A phenylalanine with a lysine close by on either side is an unusual thing to grip: a greasy ring set in a strongly basic loop. It belongs to a chemokine interleukin-8-like domain-containing protein from the fish Lates calcarifer, and the binder is a nanobody. Every structure and every outcome below is calculated; nothing has been measured.

Target sequence: MFSVCLRGFSPAHGPNEMSPASCCFKFFPKRIPKPHIISIIKTHKRCSEKAFVVGTPYGPLCVRQALDWAKKAFNEQSSENQ

Starting nanobody: QVQLQESGGGLVQAGGSLRLSCAASGSSISNYDAGWYRQAPGKEREFVAGISSGGTTLYADSVKGRFTISRDNAKNTVYLQMNSLKPEDTAVYYCAVGEPFGAFYLLGAAFHYDYWGQGTQVTVSS

A model of the two together, with the target as the first chain:
């Protein structure tokens, strides 16, 4: 039996609308200052683009995992990822 | 790059009005998001109003109904009309512009803006 739950009818998400099961398709190109980073999580490995979803007071923003500032922020916040 | 120059600040009595102008040079800002920020002595800089390249506006709760942001792309200029001024509006006012990203909520985020003016003083006396 194949599950179609959670994302069977996923409508098009806005550019930075995020959930743990969602992928990023549009990337914020600028640095986000550390005080505005509420959370930073990796998107799923199956997503075509490696990304972080950065929670900010203004809303979620997708950024590329390759960005040095983003990797540093993830590692500082992360308890287990290195 | 883009240079921004604010003008129109000054001393005004409470209840009065001022119109701030932000003239851009170096490049057209017609495709930029623009915003106004202010900073009172001893306080952090705070968002006042923003306008997207497409004309969508966003206001801080403290100024809604009193302030109006607008732009004139032909003059490469952004405006802030400030009515019903209060002593707590006393601050240095800065304009800023940034490349749009397609998320209107970024109008309120200082890190969205790439270029900043040097500021103009607004003083509201009681």
């Amino acid at each position: 039996m194949f599950s179609v739950c959670l994302r069977g009818f996923s409508p098009a998400h806005g550019p930075n609308e995020m959930s743990p099961a969602s992928c990023c398709f549009k990337f914020f190109p600028k640095r986000i200052p550390k005080p505005h980073i509420i959370s930073i999580i990796k998107t799923h490995k199956r997503c075509s683009e490696k990304a972080f979803v950065v929670g900010t007071p203004y809303g979620p923003l997708c950024v590329r995992q390759a960005l040095d500032w983003a990797k540093k922020a993830f590692n500082e916040q992360s308890s287990e990822n290195q | 790059q883009v240079q921004l120059q604010e003008s129109g600040g000054g001393l005004v009595q409470a209840g009065g009005s001022l119109r701030l102008s932000c003239a851009a040079s170096g490049s057209s800002i017609s495709n930029y998001d623009a915003g106004w920020y202010r900073q009172a002595p001893g306080k952090e800089r705070e968002f006042v109003a923003g306008i997207s390249s497409g004309g969508t506006t966003l206001y801080a709760d403290s100024v809604k109904g009193r302030f109006t942001i607008s732009r004139d792309n032909a003059k490469n200029t952004v405006y802030l009309q400030m009515n019903s001024l209060k002593p707590e509006d006393t601050a240095v006012y800065y304009c800023a512009v940034g490349e749009p990203f397609g998320a209107f909520y970024l109008l309120g985020a200082a890190f969205h803006y790439d270029y900043w003016g040097q500021g103009t003083q607004v003083t509201v006396s009681s």

That phenylalanine is the target's Phe28, with Lys26 and Lys30 nearby. Around it lie Phe27, Pro29, Ile32, Pro33, His36 and Leu61, while the target's Tyr58 offers a second aromatic surface. Binder residues are numbered straight along the chain shown, and all the replacements fall in its long third CDR loop. Each variant is compared with the current lead, which changes only when a variant is predicted to bind better.

Would the Ala103→Gly/His112→Tyr variant be expected to outcompete the starting design, which is the first lead? Ala103 has no steady contact with the target. His112 makes a hydrogen bond to the target's Lys30 through its backbone.

Prediction: Yes, plausibly it would, by a plain margin. Tyr112 keeps the backbone bond and now also packs against the target's Phe28, probably because its ring is larger and greasier than histidine's. Elsewhere, Tyr105 loses its contacts with the target's Gly59 and Pro60. Gly103 still touches nothing steadily, so its share is unclear. Both replacements carry forward.

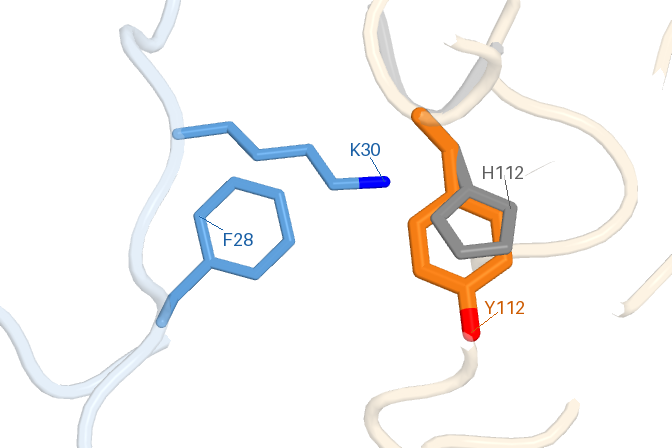
His112→Tyr in the binder, with the old side chain in gray, the new one in orange, and the target's Phe28 and Lys30 in blue. Dashes in these pictures mark polar contacts in a single prediction; only those that persist from model to model count as bonds in the text.

Predict the direction in which Phe101→Leu/Tyr112→Met shifts affinity for the target. Phe101 packs across the target's Lys26, Phe27, Phe28, Pro29 and Leu61, and its backbone bonds to Lys26. Tyr112 covers Phe28 and holds Lys30 through its backbone.

Prediction: Downward; affinity likely drops a long way, and the lead stands. The model finds no reliable placement, so there are no new contacts to read. Both replacements remove an aromatic ring beside Phe28, which may be the cost, though the two can't be separated.

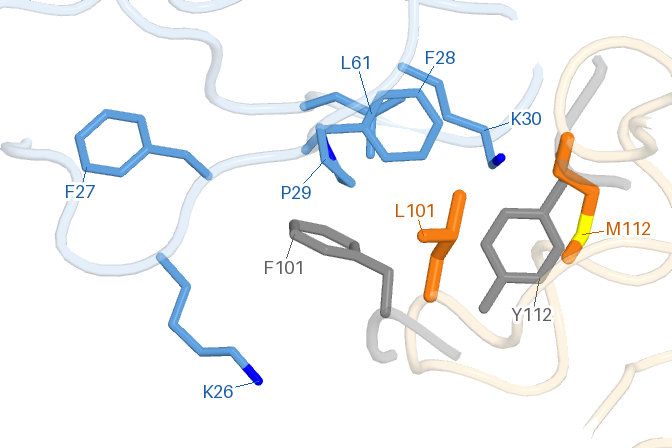
Phe101→Leu and Tyr112→Met in the binder, shown with the target's Lys26, Phe27, Phe28, Pro29, Lys30 and Leu61.

Should I prioritize Glu99→Trp/Ala109→Leu when choosing which binders to make? Glu99 has only a marginal contact with the target's Lys30, and the small Ala109 sits against Tyr58.

Prediction: No, deprioritize it; binding is expected to fall sharply. The lead is unchanged. The variant's pose can't be trusted in detail. One plausible reason is bulk, since both new side chains are much larger than the ones they replace, and tryptophan also discards a negative charge near a lysine.

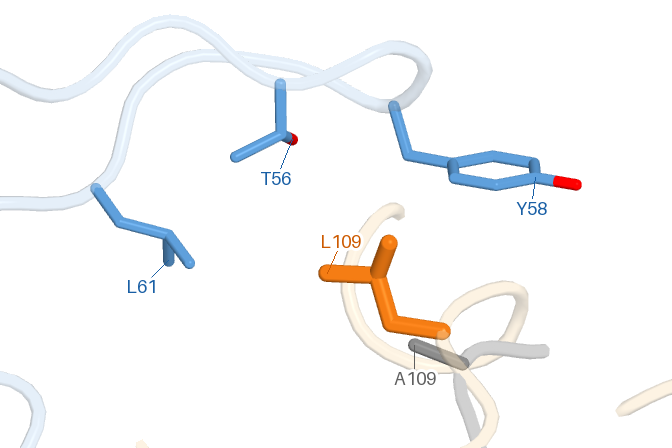
Ala109→Leu in the binder, shown with the target's Thr56, Tyr58 and Leu61.

Which better describes the Glu99→Asp/Phe111→Gly variant: a stronger binder than the current lead, or a weaker one? Glu99 again brings little direct contact. Phe111 packs against the target's Phe28, Ile32, Pro33, His36, Tyr58 and Leu61.

Prediction: A weaker one, by a large margin, so the lead stays. No dependable pose emerges. Glycine has no side chain to fill the space Phe111 occupies, which is a likely reason; aspartate keeps the charge of Glu99 but is shorter, and its effect isn't isolated.

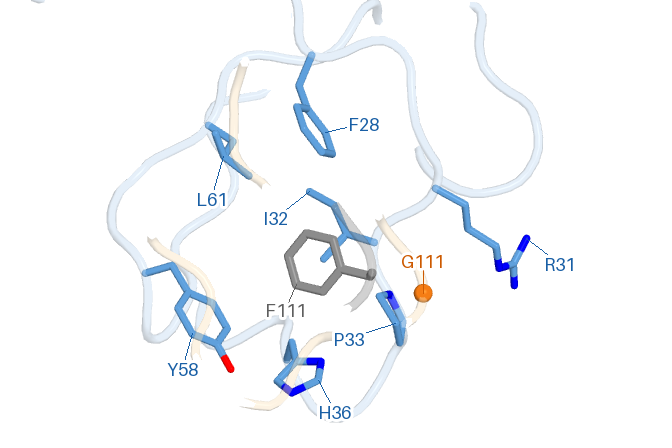
Phe111→Gly in the binder, laid onto the earlier design's pose, with the target's Phe28, Arg31, Ile32, Pro33, His36, Tyr58 and Leu61.

Would the Tyr105→Trp/Ala109→Leu variant be expected to outcompete the current lead? Both of the original residues pack on the target's Tyr58.

Prediction: No, plausibly it would lose badly, and the lead is kept. Here the contacts can be read. Trp105 reaches Tyr58 and Leu61, and Leu109 still meets Tyr58. Yet Phe101 loses Leu61 and Phe111 loses Tyr58. The added bulk may displace these neighbors, so the local gain doesn't pay.

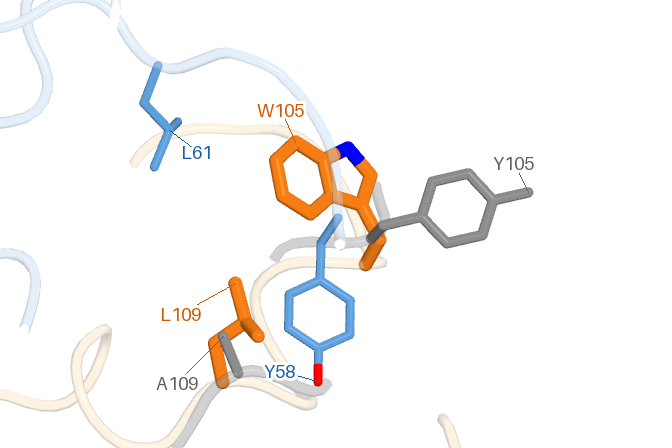
Tyr105→Trp and Ala109→Leu in the binder, shown with the target's Tyr58 and Leu61.

Predict the direction in which Phe101→Ile/Tyr112→His shifts affinity for the target. Phe101 spreads over the target's Lys26, Phe27, Phe28, Pro29 and Leu61, with a backbone bond to Lys26; Tyr112 packs on Phe28 and has its own backbone bond to Lys30.

Prediction: Downward; affinity likely drops by a large amount, leaving the lead in place. The new arrangement is too uncertain to describe. His112 merely restores what the starting design had, so isoleucine, which is greasy but lacks a ring, may account for much of the fall. That remains an inference.

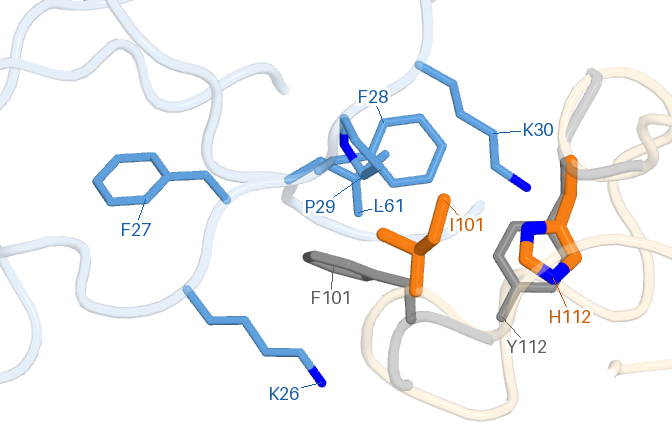
Phe101→Ile and Tyr112→His in the binder, laid onto the earlier design's pose, with the target's Lys26, Phe27, Phe28, Pro29, Lys30 and Leu61.

Should I prioritize Phe101→Leu/Phe111→Asp when choosing which binders to make? These two phenylalanines both pack on the target's Phe28 and Leu61. Phe101 extends toward Lys26, Phe27 and Pro29, and Phe111 toward Ile32, Pro33, His36 and Tyr58.

Prediction: No, deprioritize it; binding is expected to fall far, and the lead holds. Again there is no trustworthy pose. Asp111 would put a charged group where a greasy ring sits among largely greasy neighbors, a probable penalty, while Leu101 also gives up a ring.

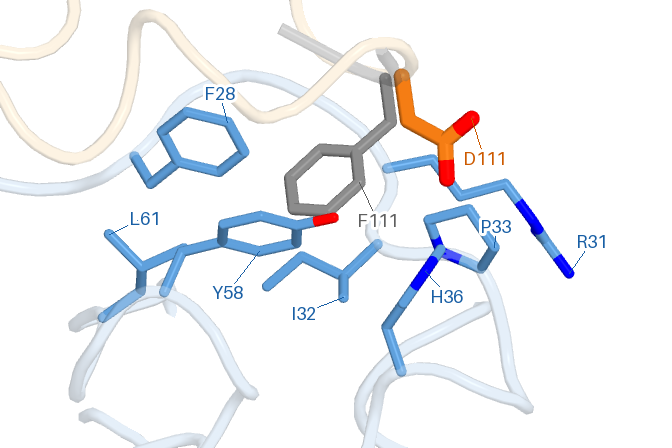
Phe111→Asp in the binder, laid onto the earlier design's pose, with the target's Phe28, Arg31, Ile32, Pro33, His36, Tyr58 and Leu61.

Which better describes the Phe101→Tyr/Tyr105→Lys variant: a stronger binder than the current lead, or a weaker one? Phe101 has the broad packing and backbone bond already described, and Tyr105 rests on the target's Tyr58.

Prediction: Neither; it is expected to bind about equally, so the lead doesn't change. Tyr101 keeps its backbone bond to Lys26, and its side chain adds hydrogen bonds to the backbone of Lys26 and Cys62, but it no longer packs on Pro29. Lys105 still covers Tyr58. Tyrosine keeps the aromatic ring, which probably helps preserve the fit.

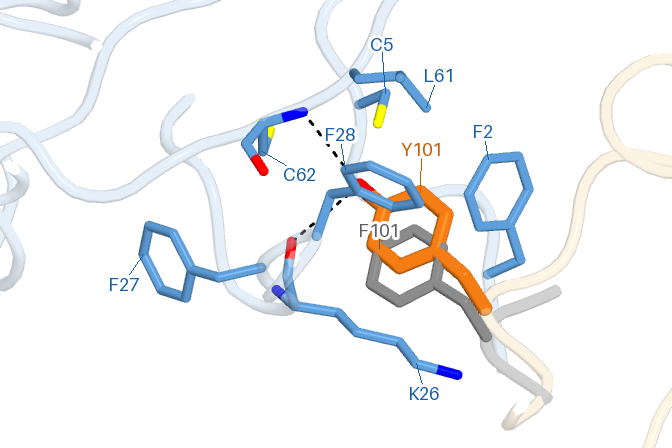
Phe101→Tyr in the binder, shown with the target's Phe2, Cys5, Lys26, Phe27, Phe28, Leu61 and Cys62.

Would the Phe111→Ile/Asp114→Gln variant be expected to outcompete the current lead? Phe111 fills the space between the target's Phe28, Ile32, Pro33, His36, Tyr58 and Leu61, and Asp114 forms a salt bridge with Lys30.

Prediction: No, plausibly it would lose heavily; the lead remains. The model can't settle the new interface. Ile111 is greasy but smaller and not aromatic, and Gln114 has no charge to pair with lysine. Either loss, or both, could be responsible.

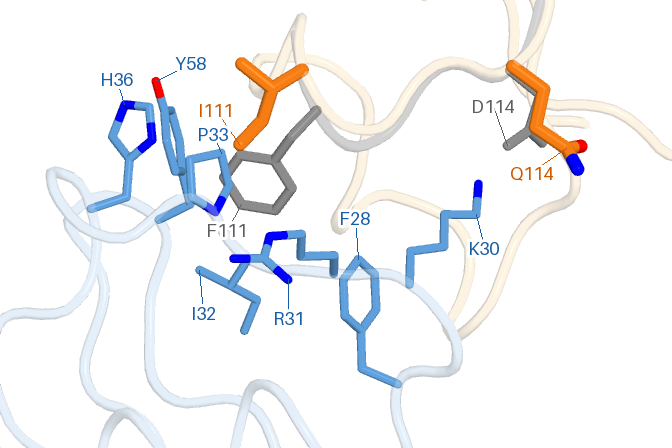
Phe111→Ile and Asp114→Gln in the binder, laid onto the earlier design's pose, with the target's Phe28, Lys30, Arg31, Ile32, Pro33, His36 and Tyr58.

Predict the direction in which Leu106→Phe/Ala109→Trp shifts affinity for the target. Leu106 packs on the target's Leu61, and Ala109 on Tyr58.

Prediction: Downward; affinity likely drops steeply, and neither replacement is adopted. With no firm pose, the contacts don't say which one hurts. Both add bulk, and the step from alanine to tryptophan is especially large, so crowding is a reasonable guess.

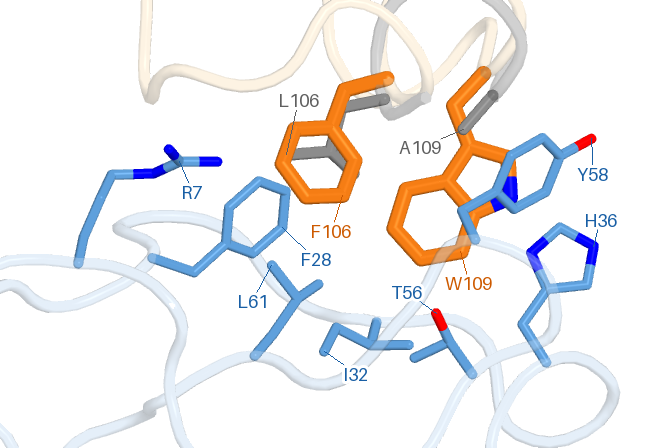
Leu106→Phe and Ala109→Trp in the binder, shown with the target's Arg7, Phe28, Ile32, His36, Thr56, Tyr58 and Leu61.

Should I prioritize Glu99→Arg/Asp114→Asn when choosing which binders to make? Glu99 lies at the edge of contact with the target's Lys30, and Asp114 holds that lysine in a salt bridge.

Prediction: No, deprioritize it; binding is expected to fall by a wide margin. The lead stays. No interface can be read with confidence, but the charges suggest a reason: one acid becomes a base and the other becomes neutral, facing a target surface that is already positive.

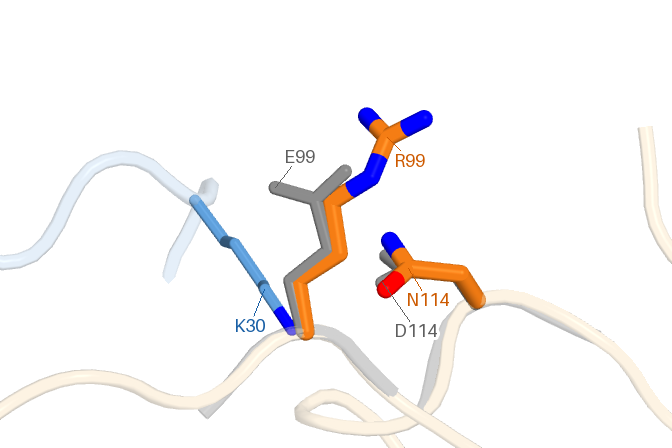
Glu99→Arg and Asp114→Asn in the binder, laid onto the earlier design's pose, with the target's Lys30.

Which better describes the Tyr105→Ala/Tyr112→Glu variant: a stronger binder than the current lead, or a weaker one? Tyr105 packs on the target's Tyr58; Tyr112 packs on Phe28 and bonds to Lys30 through its backbone.

Prediction: A weaker one, and much weaker, so the lead is retained. Ala105 still meets Tyr58, and Glu112 keeps the backbone bond to Lys30 but not the packing on Phe28. Losing that greasy contact may matter, though so modest a change in contacts doesn't fully explain so large a drop.

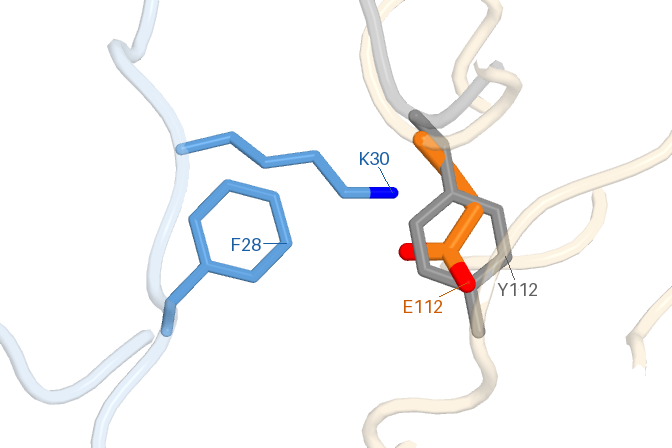
Tyr112→Glu in the binder, shown with the target's Phe28 and Lys30.

Would the Gly108→Leu/Phe111→Asp variant be expected to outcompete the current lead? Gly108 just grazes the target's Tyr58. Phe111 packs on that same tyrosine and on Phe28, Ile32, Pro33, His36 and Leu61.

Prediction: No, plausibly it would lose by a lot, and the lead continues. The pose is unreliable. Swapping a greasy ring for a charged aspartate at 111 is a likely burden; what Leu108 contributes can't be told.

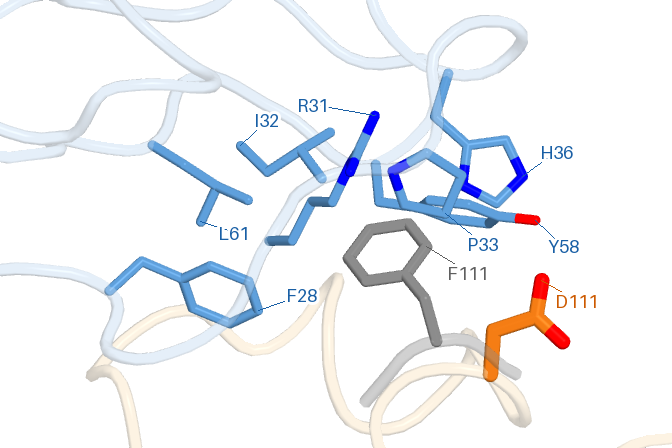
Phe111→Asp in the binder, shown with the target's Phe28, Arg31, Ile32, Pro33, His36, Tyr58 and Leu61.

Predict the direction in which Leu106→Ile/Tyr112→Glu shifts affinity for the target. Leu106 packs on the target's Leu61, while Tyr112 covers Phe28 and keeps its backbone bond to Lys30.

Prediction: Downward; affinity likely drops greatly, with the lead untouched. No settled contacts are available. Isoleucine is close to leucine in size and greasiness, so the exchange of an aromatic ring for a charged glutamate looks the likelier problem, but the pair isn't separated.

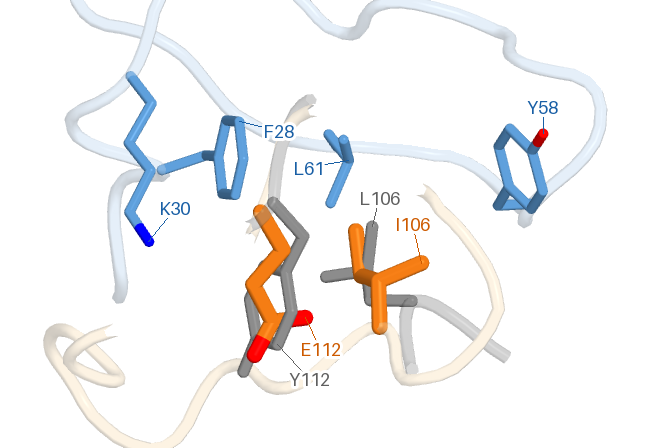
Leu106→Ile and Tyr112→Glu in the binder, laid onto the earlier design's pose, with the target's Phe28, Lys30, Tyr58 and Leu61.

Should I prioritize Phe111→Tyr/Tyr112→Trp when choosing which binders to make? Phe111 is packed among the target's Phe28, Ile32, Pro33, His36, Tyr58 and Leu61; Tyr112 adds packing on Phe28 and a backbone bond to Lys30.

Prediction: No, deprioritize it; binding is expected to fall severely. The lead persists. Both positions stay aromatic, yet the model loses its confident placement. Tyr111 brings a polar hydroxyl into mostly greasy surroundings and Trp112 is larger, so either may fit poorly.

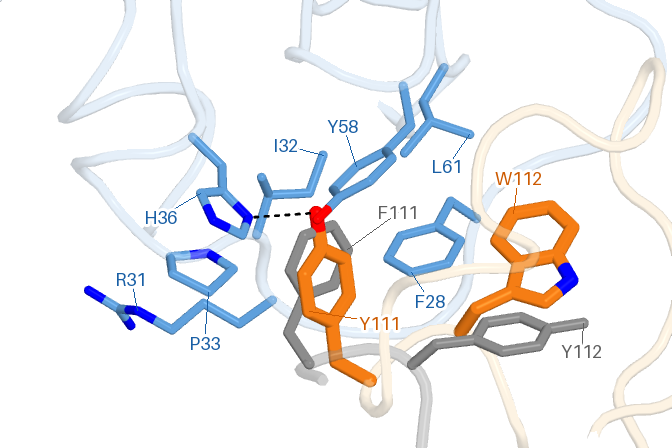
Phe111→Tyr and Tyr112→Trp in the binder, shown with the target's Phe28, Arg31, Ile32, Pro33, His36, Tyr58 and Leu61.

Which better describes the Tyr105→Leu/Gly108→Arg variant: a stronger binder than the current lead, or a weaker one? Tyr105 packs on the target's Tyr58, and Gly108 only brushes it.

Prediction: A stronger binder, by a plain margin. Leu105 still packs on Tyr58, and Arg108 now packs there too. Arginine's long side chain probably adds cover that glycine can't, though the two effects aren't isolated. Both join the lead, alongside Gly103 and Tyr112.

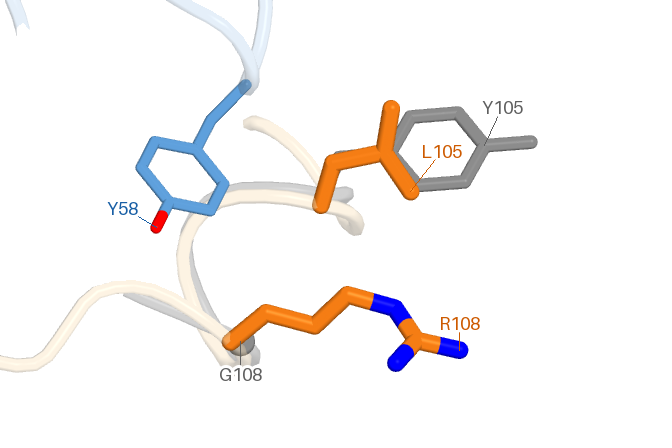
Tyr105→Leu and Gly108→Arg in the binder, shown with the target's Tyr58.

Would the Phe101→Trp/Asp114→Gln variant be expected to outcompete the current lead? Phe101 packs on the target's Lys26, Phe27, Phe28, Pro29 and Leu61 and has a backbone bond to Lys26. Asp114 packs on Lys30 and pairs with its charge.

Prediction: No, plausibly it would lose by a large margin, so the lead is unaltered. Trp101 keeps most of the packing but not Leu61 or the backbone bond, and the neutral Gln114 hardly meets Lys30. New contacts from Leu106 to Tyr58 and from the backbone of Phe111 to Lys30 don't make up for it. The lost charge pair may contribute.

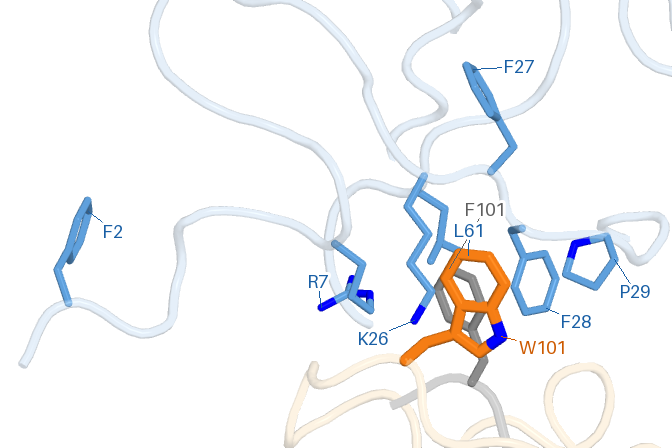
Phe101→Trp in the binder, shown with the target's Phe2, Arg7, Lys26, Phe27, Phe28, Pro29 and Leu61.

Predict the direction in which Phe101→Tyr/Leu106→Phe shifts affinity for the target. Phe101 has the same wide packing and backbone bond as before, and Leu106 packs only on the target's Leu61.

Prediction: Upward; affinity likely rises plainly, and both replacements enter the lead. Phe106 packs on Thr56, Tyr58, Gly59, Pro60 and Leu61, probably because its larger ring covers more surface. Tyr101 stays on Lys26, Phe27, Phe28 and Pro29 but loses Leu61 and the backbone bond. Glu99 gains a salt bridge with Lys26, and Phe111 a backbone bond to Lys30, while Tyr112 leaves Phe28 and Asp114 gives up its salt bridge.

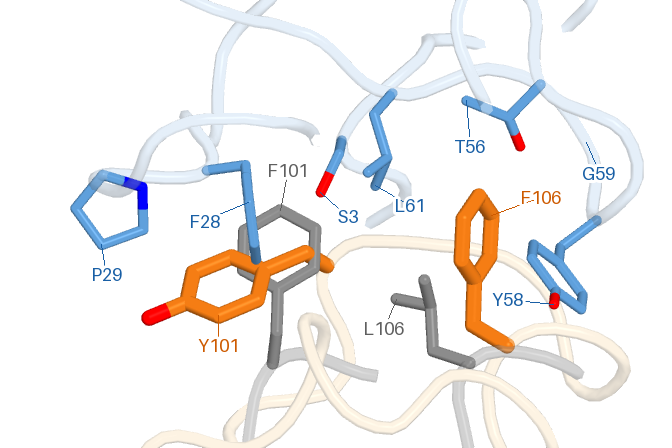
Phe101→Tyr and Leu106→Phe in the binder, shown with the target's Ser3, Phe28, Pro29, Thr56, Tyr58, Gly59 and Leu61.

Should I prioritize Ala109→Met/Phe111→Lys when choosing which binders to make? Ala109 packs on the target's Tyr58. Phe111 holds Phe28, Ile32, Pro33, His36, Tyr58 and Leu61, plus Lys30 through its backbone.

Prediction: No, deprioritize it; binding is expected to fall drastically, and the lead survives. Met109 still packs on Tyr58, and Lys111 keeps the backbone bond, but its side chain packs only on Pro33. Trading a greasy ring for a positive charge on a basic surface is the likely fault.

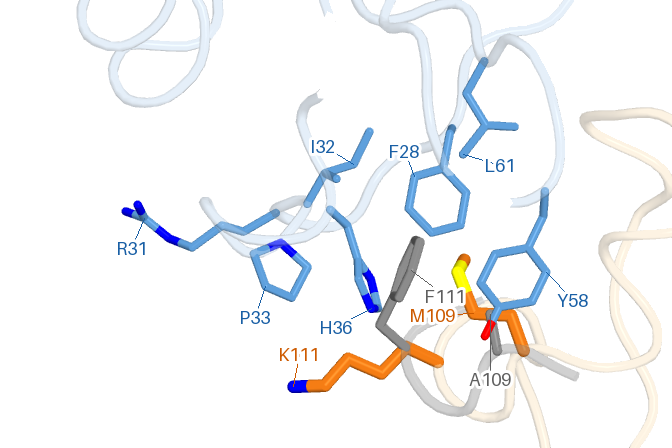
Ala109→Met and Phe111→Lys in the binder, shown with the target's Phe28, Arg31, Ile32, Pro33, His36, Tyr58 and Leu61.

The overall best is therefore the lead carrying Tyr101, Gly103, Leu105, Phe106, Arg108 and Tyr112, predicted to bind far better than the starting design.

Final nanobody: QVQLQESGGGLVQAGGSLRLSCAASGSSISNYDAGWYRQAPGKEREFVAGISSGGTTLYADSVKGRFTISRDNAKNTVYLQMNSLKPEDTAVYYCAVGEPYGGFLFLRAAFYYDYWGQGTQVTVSS

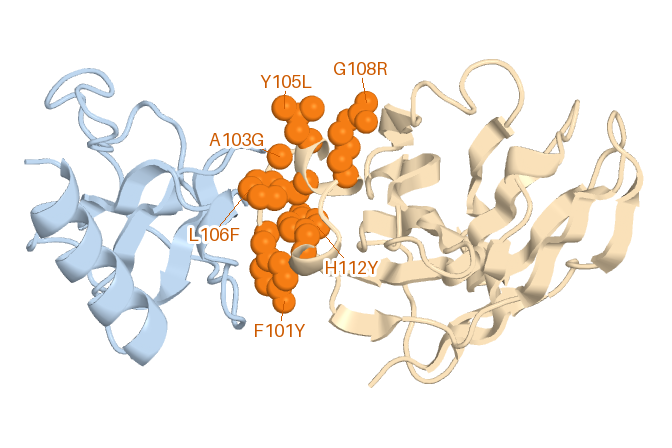
The whole final complex, with the target in pale blue, the binder in pale orange, and the side chains that differ from the start as orange spheres.

What this target wants, so far as the predictions go, is a greasy, largely aromatic loop with some negative charge near its lysines. Phe111 looks like the anchor: glycine, aspartate, isoleucine, tyrosine and lysine all accompany large predicted losses there, though always beside a second replacement. Position 101 favors phenylalanine or tyrosine against Lys26, Phe27, Phe28 and Pro29; leucine, isoleucine and tryptophan appear only in losing pairs. At 106, phenylalanine covers the stretch from Thr56 to Leu61 well when paired with Tyr101, but not when paired with Trp109.

Around Tyr58, position 105 seems tolerant, since leucine and lysine both keep the contact without a predicted loss, and Arg108 appears useful beside Leu105. Position 109 is best left as a small alanine: leucine, tryptophan and methionine all coincide with steep drops. Tyr112 is favored over the alternatives tried, yet the final design no longer packs it on Phe28, so its role is unsettled.

Keeping the acids Glu99 and Asp114 is the cautious choice. Glu99 ends in a salt bridge with Lys26, but Asp114 loses its own pairing in the best design, so its value is less certain. The predictions favor avoiding charge at 111, bulk at 109 and the loss of the ring at 101.